# Reshaping a minibinder against a Paenibacillus DUF4367 protein

The surface this binder covers is a patch of strands and loops on a DUF4367 domain-containing protein from Paenibacillus. Exposed aromatic side chains sit between an acidic, serine- and threonine-bearing loop and a second loop carrying an arginine. The 91-residue minibinder meets it with its second and third helices and the loop joining them.

The target sequence: MAACIAVLLLGGCSSNPQPPDAAVPTETAGPASGTGETGRSALDTPVCEEPVNKLHYSRNQLQEIREAAQKAGLVNVYIPEIGGGPDDYFEEAKVDGKRLTLHFIRMAITESMEELEPAGGNRTVKKVQLSPQLEGKWISEEDSTVEYLYGEIDNTHFEIFSARMFDRKDFEQTAQSLILLQQK

The starting binder: SEKEIIRTLIEMAIDLIEQIEENGAPPDRDDLAAFLDLLEYFIMYGSKPNMKIHSNFQRLYKLYEAESDDVAAIYKHLMKIKELLEELDAQ

Backbone model:
Amino acid sequence: MAACIAVLLLGGCSSNPQPPDAAVPTETAGPASGTGETGRSALDTPVCEEPVNKLHYSRNQLQEIREAAQKAGLVNVYIPEIGGGPDDYFEEAKVDGKRLTLHFIRMAITESMEELEPAGGNRTVKKVQLSPQLEGKWISEEDSTVEYLYGEIDNTHFEIFSARMFDRKDFEQTAQSLILLQQK
Amino acid sequence: SEKEIIRTLIEMAIDLIEQIEENGAPPDRDDLAAFLDLLEYFIMYGSKPNMKIHSNFQRLYKLYEAESDDVAAIYKHLMKIKELLEELDAQ
């Protein structure tokens, strides 16, 4: 039965004092599908391990994000489940006017009800389909070696970037993992 | 404040540029590291994205990590970052 499959997954996943041994939630899963967990279970044998870059939030951190989102005037605030690389974690939320920025060790995500894409100027825009319902844009200014990932979910605009070098795939997986933060 | 950070970065850039001009060699490595650290903070936490400053930061950071002796490249990126920061400070 479907529960049997889930049971088998659980059985396999917890075959041993798993987590403490870092059952390497850190390796595979490689956001294996770029479509979050669904892909990993639909195409191949189900993967027992957690995604490599899975983020964890404390109750206090979620409340900090909710309060900051309210100050920024967001109707819907999203948080990633997948970080921008290994060892990523949430540091703080900042508000600047109508912009909420979620700061992680490896990246920053800005959210706003207002458009975030740079206006005017020569730009290179590279579109990417993040999910069936979400198209993202990698945007760079002419002659720039940096590019930022832009998108929109239910009137919430987002921007993902990092000061240091990064792999586009990591931030695409982060964006694919964005989920609506529920009120508590 | 952000203005204070910008002005500090300009002062640090001037010092690094002067070291290069005086010695014809890469600047002191600890001084360059301190500049890059503060500039990274400004890029991540500044009020507006600035892709040109960010792009020059990444190129300069790559030279720093490689311990490069390409003085001309280091000088070029420092001068550009200083120029861009001065434009921001004037606003």
């Amino acid at each position: 039965m479907a529960a049997c499959i889930a049971v088998l997954l659980l059985g396999g996943c917890s075959s041993n004092p798993q987590p403490p041994d870092a059952a390497v939630p850190t390796e595979t899963a490689g956001p294996a599908s770029g479509t979050g967990e669904t892909g990993r279970s639909a195409l191949d044998t189900p993967v027992c391990e957690e995604p490599v870059n899975k983020l964890h939030y404390s109750r206090n951190q979620l409340q900090e994000i909710r309060e900051a989102a309210q100050k920024a005037g967001l109707v819907n605030v999203y948080i990633p489940e997948i970080g921008g690389g290994p060892d990523d974690y949430f540091e703080e939320a900042k508000v600047d006017g109508k912009r909420l920025t979620l700061h992680f060790i490896r990246m920053a995500i800005t959210e706003s009800m207002e458009e975030l894409e740079p206006a005017g100027g020569n730009r290179t825009v590279k579109k990417v389909q993040l999910s069936p319902q979400l198209e993202g844009k990698w945007i760079s200014e002419e002659d720039s070696t940096v590019e930022y990932l832009y998108g929109e979910i239910d009137n919430t605009h987002f921007e993902i970037f990092s000061a240091r070098m990064f792999d586009r795939k990591d931030f695409e997986q982060t964006a694919q993992s964005l989920i609506l933060l529920q009120q508590k | 404040s952000e203005k204070e950070i910008i002005r500090t970065l300009i002062e640090m850039a001037i010092d690094l540029i002067e070291q290069i001009e005086e010695n014809g060699a890469p600047p002191d490595r600890d001084d360059l590291a301190a500049f890059l650290d503060l500039l990274e903070y400004f890029i991540m936490y500044g009020s507006k994205p600035n892709m040109k400053i960010h792009s020059n930061f990444q190129r300069l950071y790559k030279l720093y990590e490689a311990e490069s002796d390409d003085v001309a490249a280091i000088y070029k990126h420092l001068m550009k970052i200083k120029e861009l920061l001065e434009e921001l400070d004037a606003q």

Every structure and binding outcome here comes from computation, with nothing measured. Each mutant is built from, and compared with, the best design so far, called the parent sequence. Replacements are always in the binder, and residues numbered above 90 in this text belong to the target.

1. Lysine 52 goes to isoleucine and phenylalanine 57 to glycine, both in helix 3. Lys52 grazes the target's Glu141, and Phe57 rests on Ala163. With these in place, predicted binding is weaker than for the parent sequence. Ile52 packs against Glu141, but Gly57 holds nothing. Losing the ring and putting flexible glycine in a helix could both hurt, though neither replacement is tested alone.

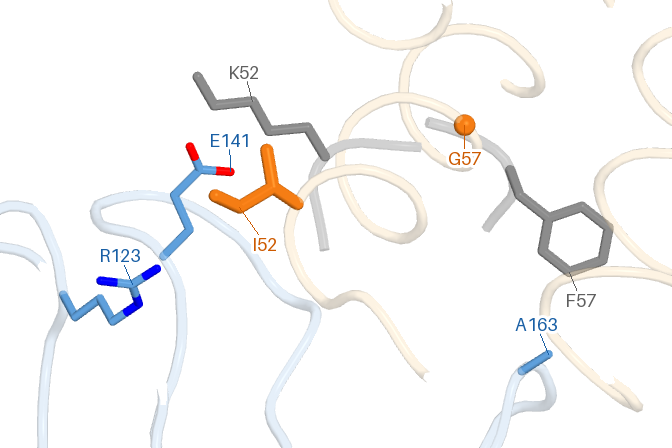
Lysine 52 to isoleucine and phenylalanine 57 to glycine near Glu141 and Ala163, with old side chains gray, new ones orange and target residues blue. The close-ups each come from a single predicted structure, whose polar contacts are dashed; the text follows the consensus of the predictions, so the two can differ.

2. Methionine 51 goes to tryptophan and serine 55 to glutamate, in helix 3. Met51 lies on Ser140, Glu141, Val146 and Tyr148, while Ser55 touches Ser144 and Val146 and hydrogen-bonds to Thr145. Honestly, this mutant looks like an improvement in the model. Trp51 keeps methionine's partners and adds Pro118 and Ser144, Glu55 hydrogen-bonds to Ser144 and Thr145, and the binder's Lys52 gains a salt bridge to Glu142. Fuller coverage of this loop probably helps. Both replacements are carried forward.

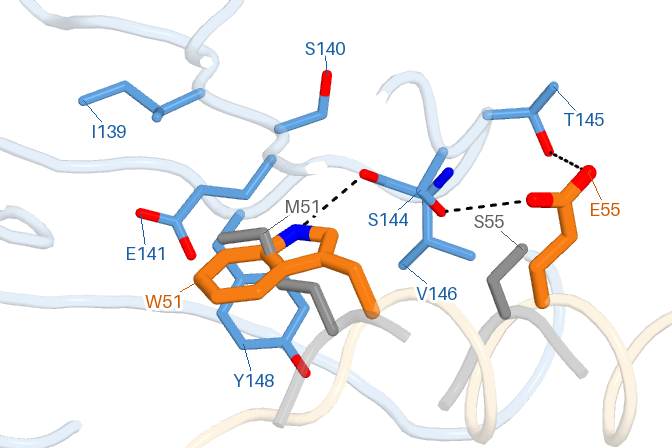
Methionine 51 to tryptophan and serine 55 to glutamate, with Glu141, Ser144, Thr145, Val146 and Tyr148.

3. Glutamate 40, in helix 2, goes to arginine. Glu40 forms a salt bridge with the target's Arg164. The predicted consequence is that binding worsens sharply. No reliable bound arrangement emerges, plausibly because an attractive charge pair becomes a repulsive one.

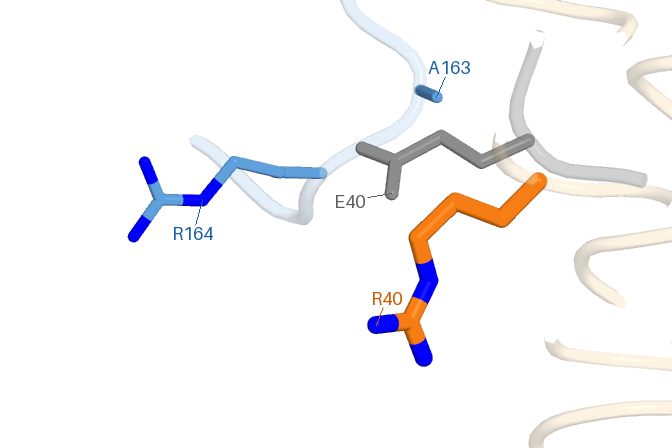
Glutamate 40 to arginine, with Ala163 and Arg164.

4. Glutamate 55 goes to glutamine and tyrosine 61, farther along helix 3, to asparagine. Glu55 hydrogen-bonds to Ser144 and Thr145, and Tyr61 both packs against and hydrogen-bonds to Arg164. Against the target, this form is predicted to perform worse than the parent sequence. Gln55 merely leans on Ser144 and Asn61 hardly reaches Arg164. A new salt bridge from the binder's Glu65 to Arg164 apparently cannot compensate.

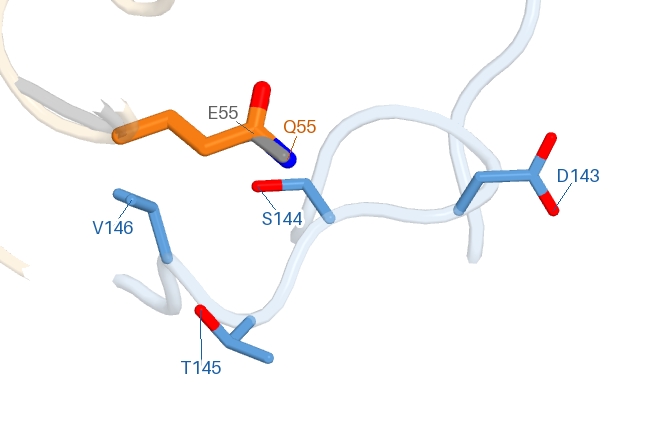
Glutamate 55 to glutamine near Ser144 and Thr145, with the old binder overlaid on the new pose.

5. Phenylalanine 57 goes to tyrosine and tyrosine 61 to arginine. The old rings sit on Ala163 and Arg164, respectively. The computed binding call is a loss. Tyr57 keeps the Ala163 contact, while Arg61 brings positive charge close to Arg164, making repulsion the likelier culprit.

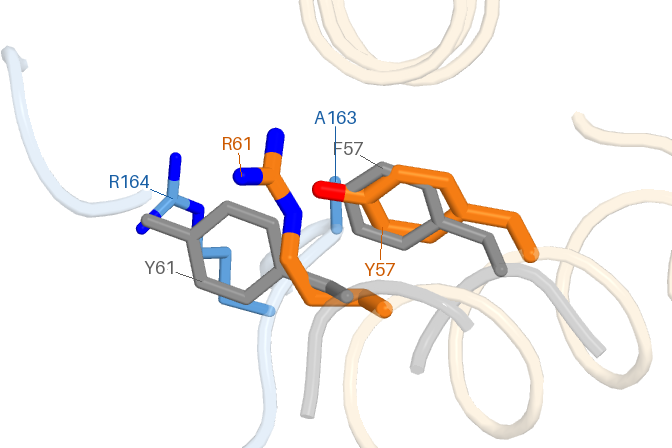
Phenylalanine 57 to tyrosine and tyrosine 61 to arginine, with Ala163 and Arg164.

6. Isoleucine 43 goes to phenylalanine and tyrosine 45 to aspartate, in helix 2. Ile43 touches Ala163, and Tyr45 hydrogen-bonds to Glu92 while lying against Lys94 and His103. With this pair in place, predicted binding is far weaker. The model cannot place the binder with confidence. Phenylalanine may crowd Ala163, or aspartate may repel Glu91 and Glu92.

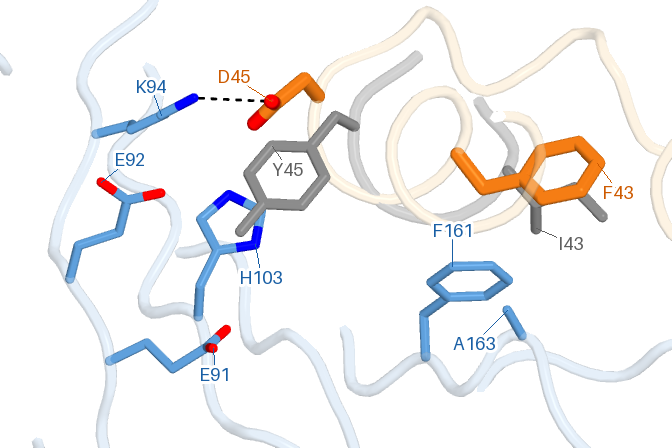
Isoleucine 43 to phenylalanine and tyrosine 45 to aspartate, with Glu91, Glu92, His103 and Ala163.

7. Glutamate 55 goes to valine and glutamine 58, in helix 3, to aspartate. Glu55 bonds to Ser144 and Thr145, while Gln58 hydrogen-bonds to the backbone of Ala163 and Arg164 and touches Met165. This mutant looks like a big step backward in the prediction. The binder shifts, both new residues settle on Val146, and Asp58 bonds to Thr145. Losing the original hydrogen bonds to both loops may be what dislodges it.

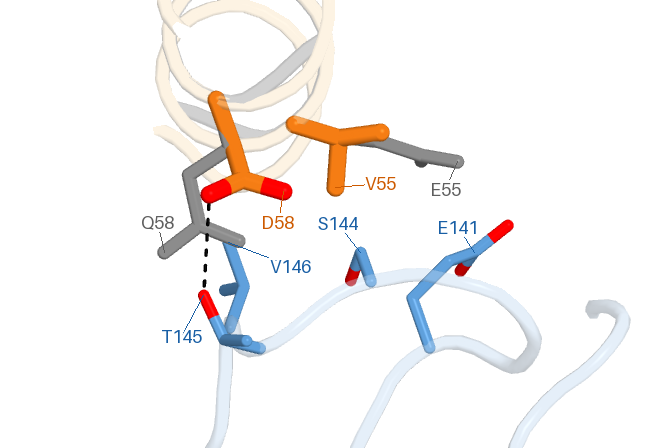
Glutamate 55 to valine and glutamine 58 to aspartate near Ser144, Thr145 and Val146, with the old binder overlaid on the new pose.

8. Tyrosine 45, which touches Glu92, Lys94 and His103, goes to leucine. The result is that predicted binding holds. Leu45 only brushes His103, though the backbone of the binder's Met44 gains a hydrogen bond to it. Tyrosine's contacts seem dispensable here, and the parent sequence stays.

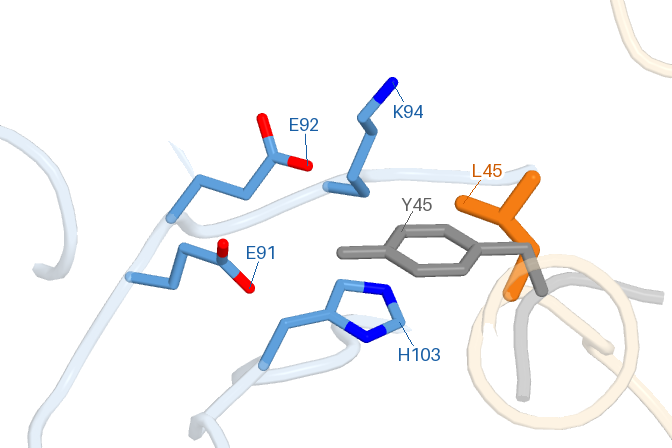
Tyrosine 45 to leucine, with Glu92, Lys94 and His103.

9. Aspartate 15 goes to asparagine and tryptophan 51 to threonine. Asp15, in helix 1, has no lasting target contact, whereas Trp51 spans Pro118, Tyr148 and the acidic loop. This form is expected to perform worse than the parent sequence. Asn15 stays off the interface and Thr51 reaches only Glu141, so the lost tryptophan surface is the probable cause.

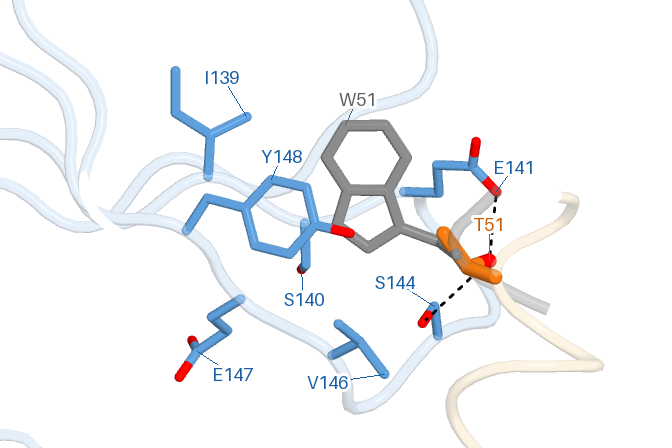
Tryptophan 51 to threonine, with Ser140, Glu141, Val146 and Tyr148.

10. Tyrosine 45 goes to histidine and glutamate 55 to serine. The old side chains hydrogen-bond to Glu92 and to Ser144 and Thr145, respectively. The modelled call is a loss. His45 rests on His103, Ser55 scarcely meets its loop, and the Lys52 salt bridge disappears. Since position 45 tolerates leucine, suspicion falls on the serine, without proof.

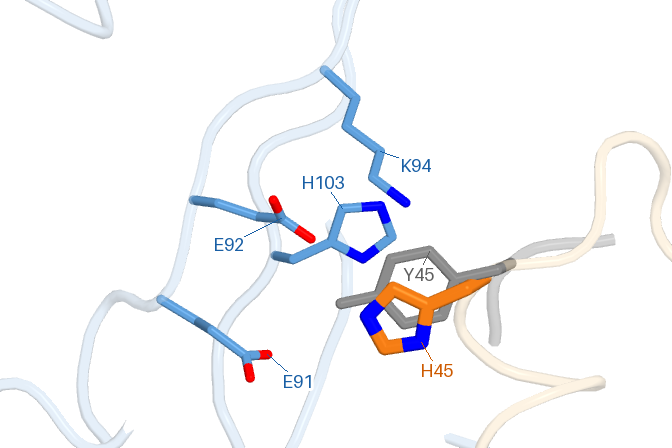
Tyrosine 45 to histidine, with Glu92, Lys94 and His103.

11. Proline 49, in the loop between helices 2 and 3, goes to histidine. Pro49 touches the target's Tyr148. With histidine in place, predicted binding is stronger than for the parent sequence. His49 keeps Tyr148, reaches Phe161 and hydrogen-bonds to Glu159. A polar ring seems well suited to a spot where aromatics adjoin an acid. This replacement is carried forward.

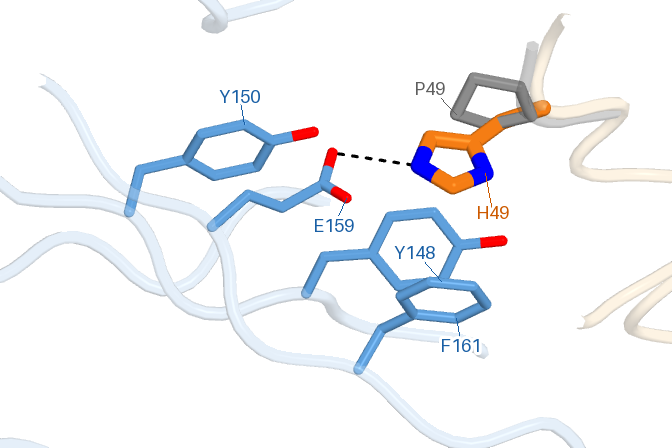
Proline 49 to histidine near Tyr148, Glu159 and Phe161, with the old binder overlaid on the new pose.

12. Glutamine 58 goes to aspartate, this time alone. Gln58 bonds to the Ala163 backbone and lies against Met165. Honestly, the computed result looks like a major step backward. Asp58 just skims Thr145 and Val146. It is shorter and cannot donate a hydrogen bond as glutamine does, which may also explain much of mutant 7.

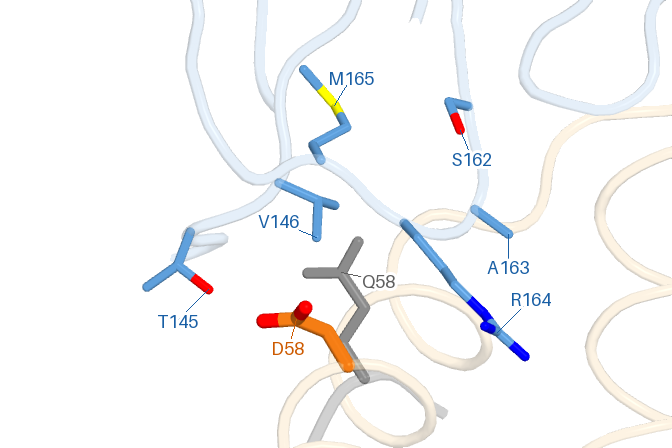
Glutamine 58 to aspartate, with Thr145, Val146, Ala163 and Met165.

13. Tryptophan 51 goes back to methionine. Trp51 now covers Ile139, Ser140, Glu141, Val146, Glu147 and Tyr148. In the prediction, binding worsens. Met51 retains only Ser140, Glu141 and Tyr148. This lone replacement shows that tryptophan itself contributes, probably through its broad, flat ring.

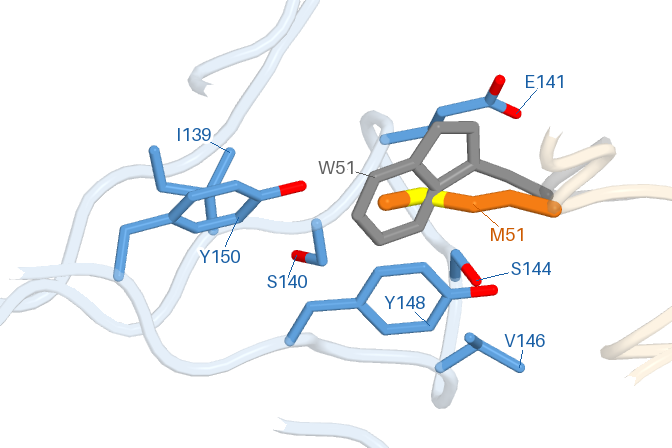
Tryptophan 51 to methionine, with Ile139, Ser140, Glu141, Val146 and Tyr148.

14. Glutamate 40 goes to tyrosine and glutamine 58 to methionine. Glu40 pairs with Arg164, and Gln58 bonds to the Ala163 backbone. Against the target, this form is predicted to do worse. Tyr40 hydrogen-bonds to Arg164 and Met58 touches Met165, but the salt bridge and backbone bond vanish, as does Tyr61's hold on Arg164. Packing appears a poor substitute for those polar links.

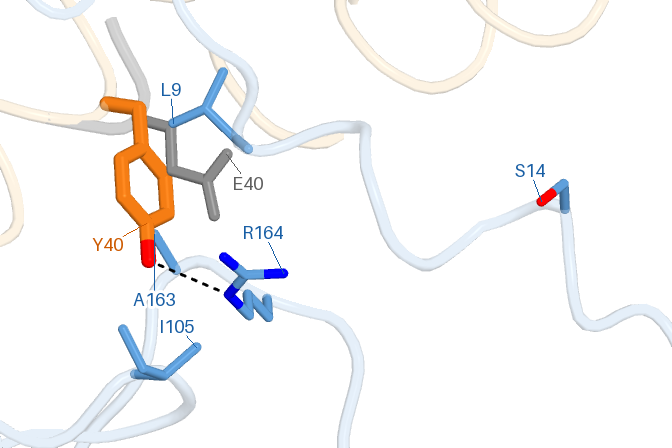
Glutamate 40 to tyrosine, with Ala163 and Arg164.

15. Tyrosine 45 goes to leucine and glutamate 55 to threonine. Tyr45 contacts Glu92 and His103, and Glu55 bonds to Ser144. The predicted call is a large loss. Leu45 leaves the target and the binder's Met44 loses Phe161, yet Thr55 keeps the Ser144 bond. These contacts hardly explain so big a drop. Leucine was tolerated in an earlier parent sequence, so threonine, a poor helix former, is a possible cause.

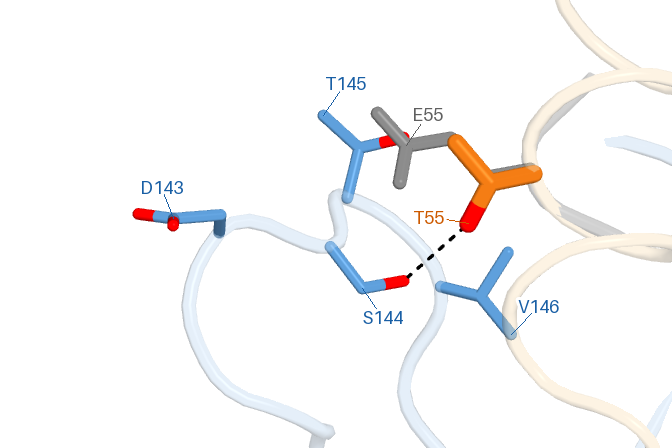
Glutamate 55 to threonine, with Ser144, Thr145 and Val146.

16. Glutamate 40, still paired with Arg164, goes to arginine, now with His49 present. With this replacement in place, modelled binding is far weaker. Arg40 touches Ala163 and has no contact with Arg164, again consistent with repulsion replacing a salt bridge.

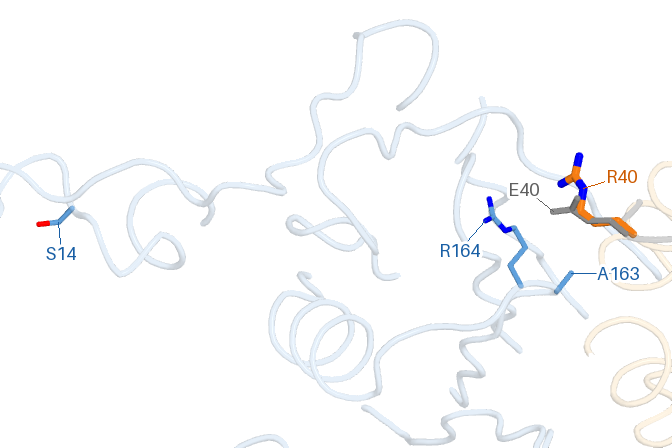
Glutamate 40 to arginine beside Ala163 and Arg164.

17. Glutamate 55 goes to glutamine and tyrosine 61 to leucine. They start out hydrogen-bonded to Ser144 and Arg164, respectively. This mutant looks like a wash in the model. Gln55 bonds to Thr145, Leu61 packs against Arg164, and the binder's Glu65 forms a salt bridge with that arginine. Compared with mutant 4, this suggests that packing at 61 matters, although the parent sequences differ. Neither replacement is kept.

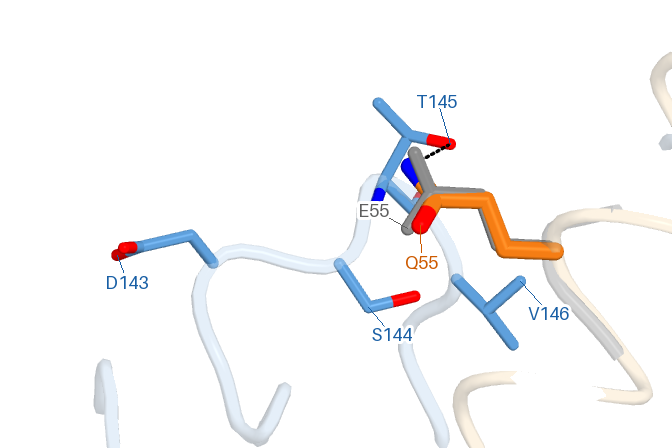
Glutamate 55 to glutamine, with Ser144, Thr145 and Val146.

The best design overall is mutant 11, combining proline 49 to histidine, methionine 51 to tryptophan and serine 55 to glutamate. It is predicted to bind far better than the starting binder, with a confidently modelled interface.

Its sequence: SEKEIIRTLIEMAIDLIEQIEENGAPPDRDDLAAFLDLLEYFIMYGSKHNWKIHENFQRLYKLYEAESDDVAAIYKHLMKIKELLEELDAQ

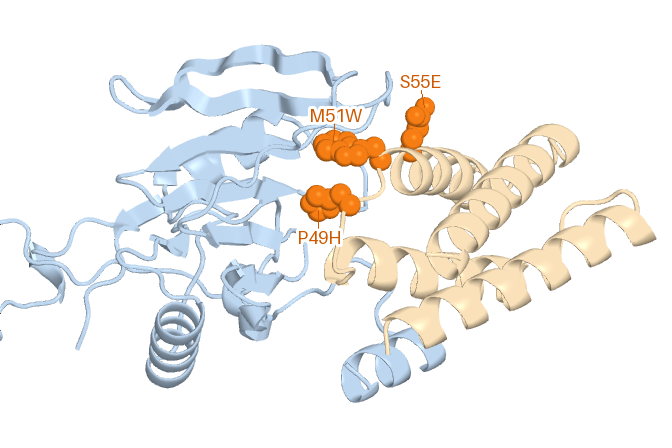
The final complex, with the target pale blue, the binder pale orange and side chains that differ from the start as orange spheres.

So what does this target want? The predictions favor a broad aromatic at binder position 51, over Val146 and Tyr148, and histidine at 49, reaching Glu159 and Phe161. Around the target's Ala163 and Arg164, they favor glutamate at 40 for the salt bridge, glutamine at 58 for the backbone hydrogen bond, and a large uncharged side chain at 61. Position 55 appears to prefer a long polar side chain, glutamate or perhaps glutamine, while 45 can tolerate leucine.

The binder's Met44 and His54 also make extensive contacts but are never varied, and Ile43 and Phe57, both on Ala163, are never tested alone. The predictions argue most strongly against arginine at 40 and aspartate at 58. They also disfavor smaller side chains at 51 and, less certainly, short ones at 55 and positive charge at 61.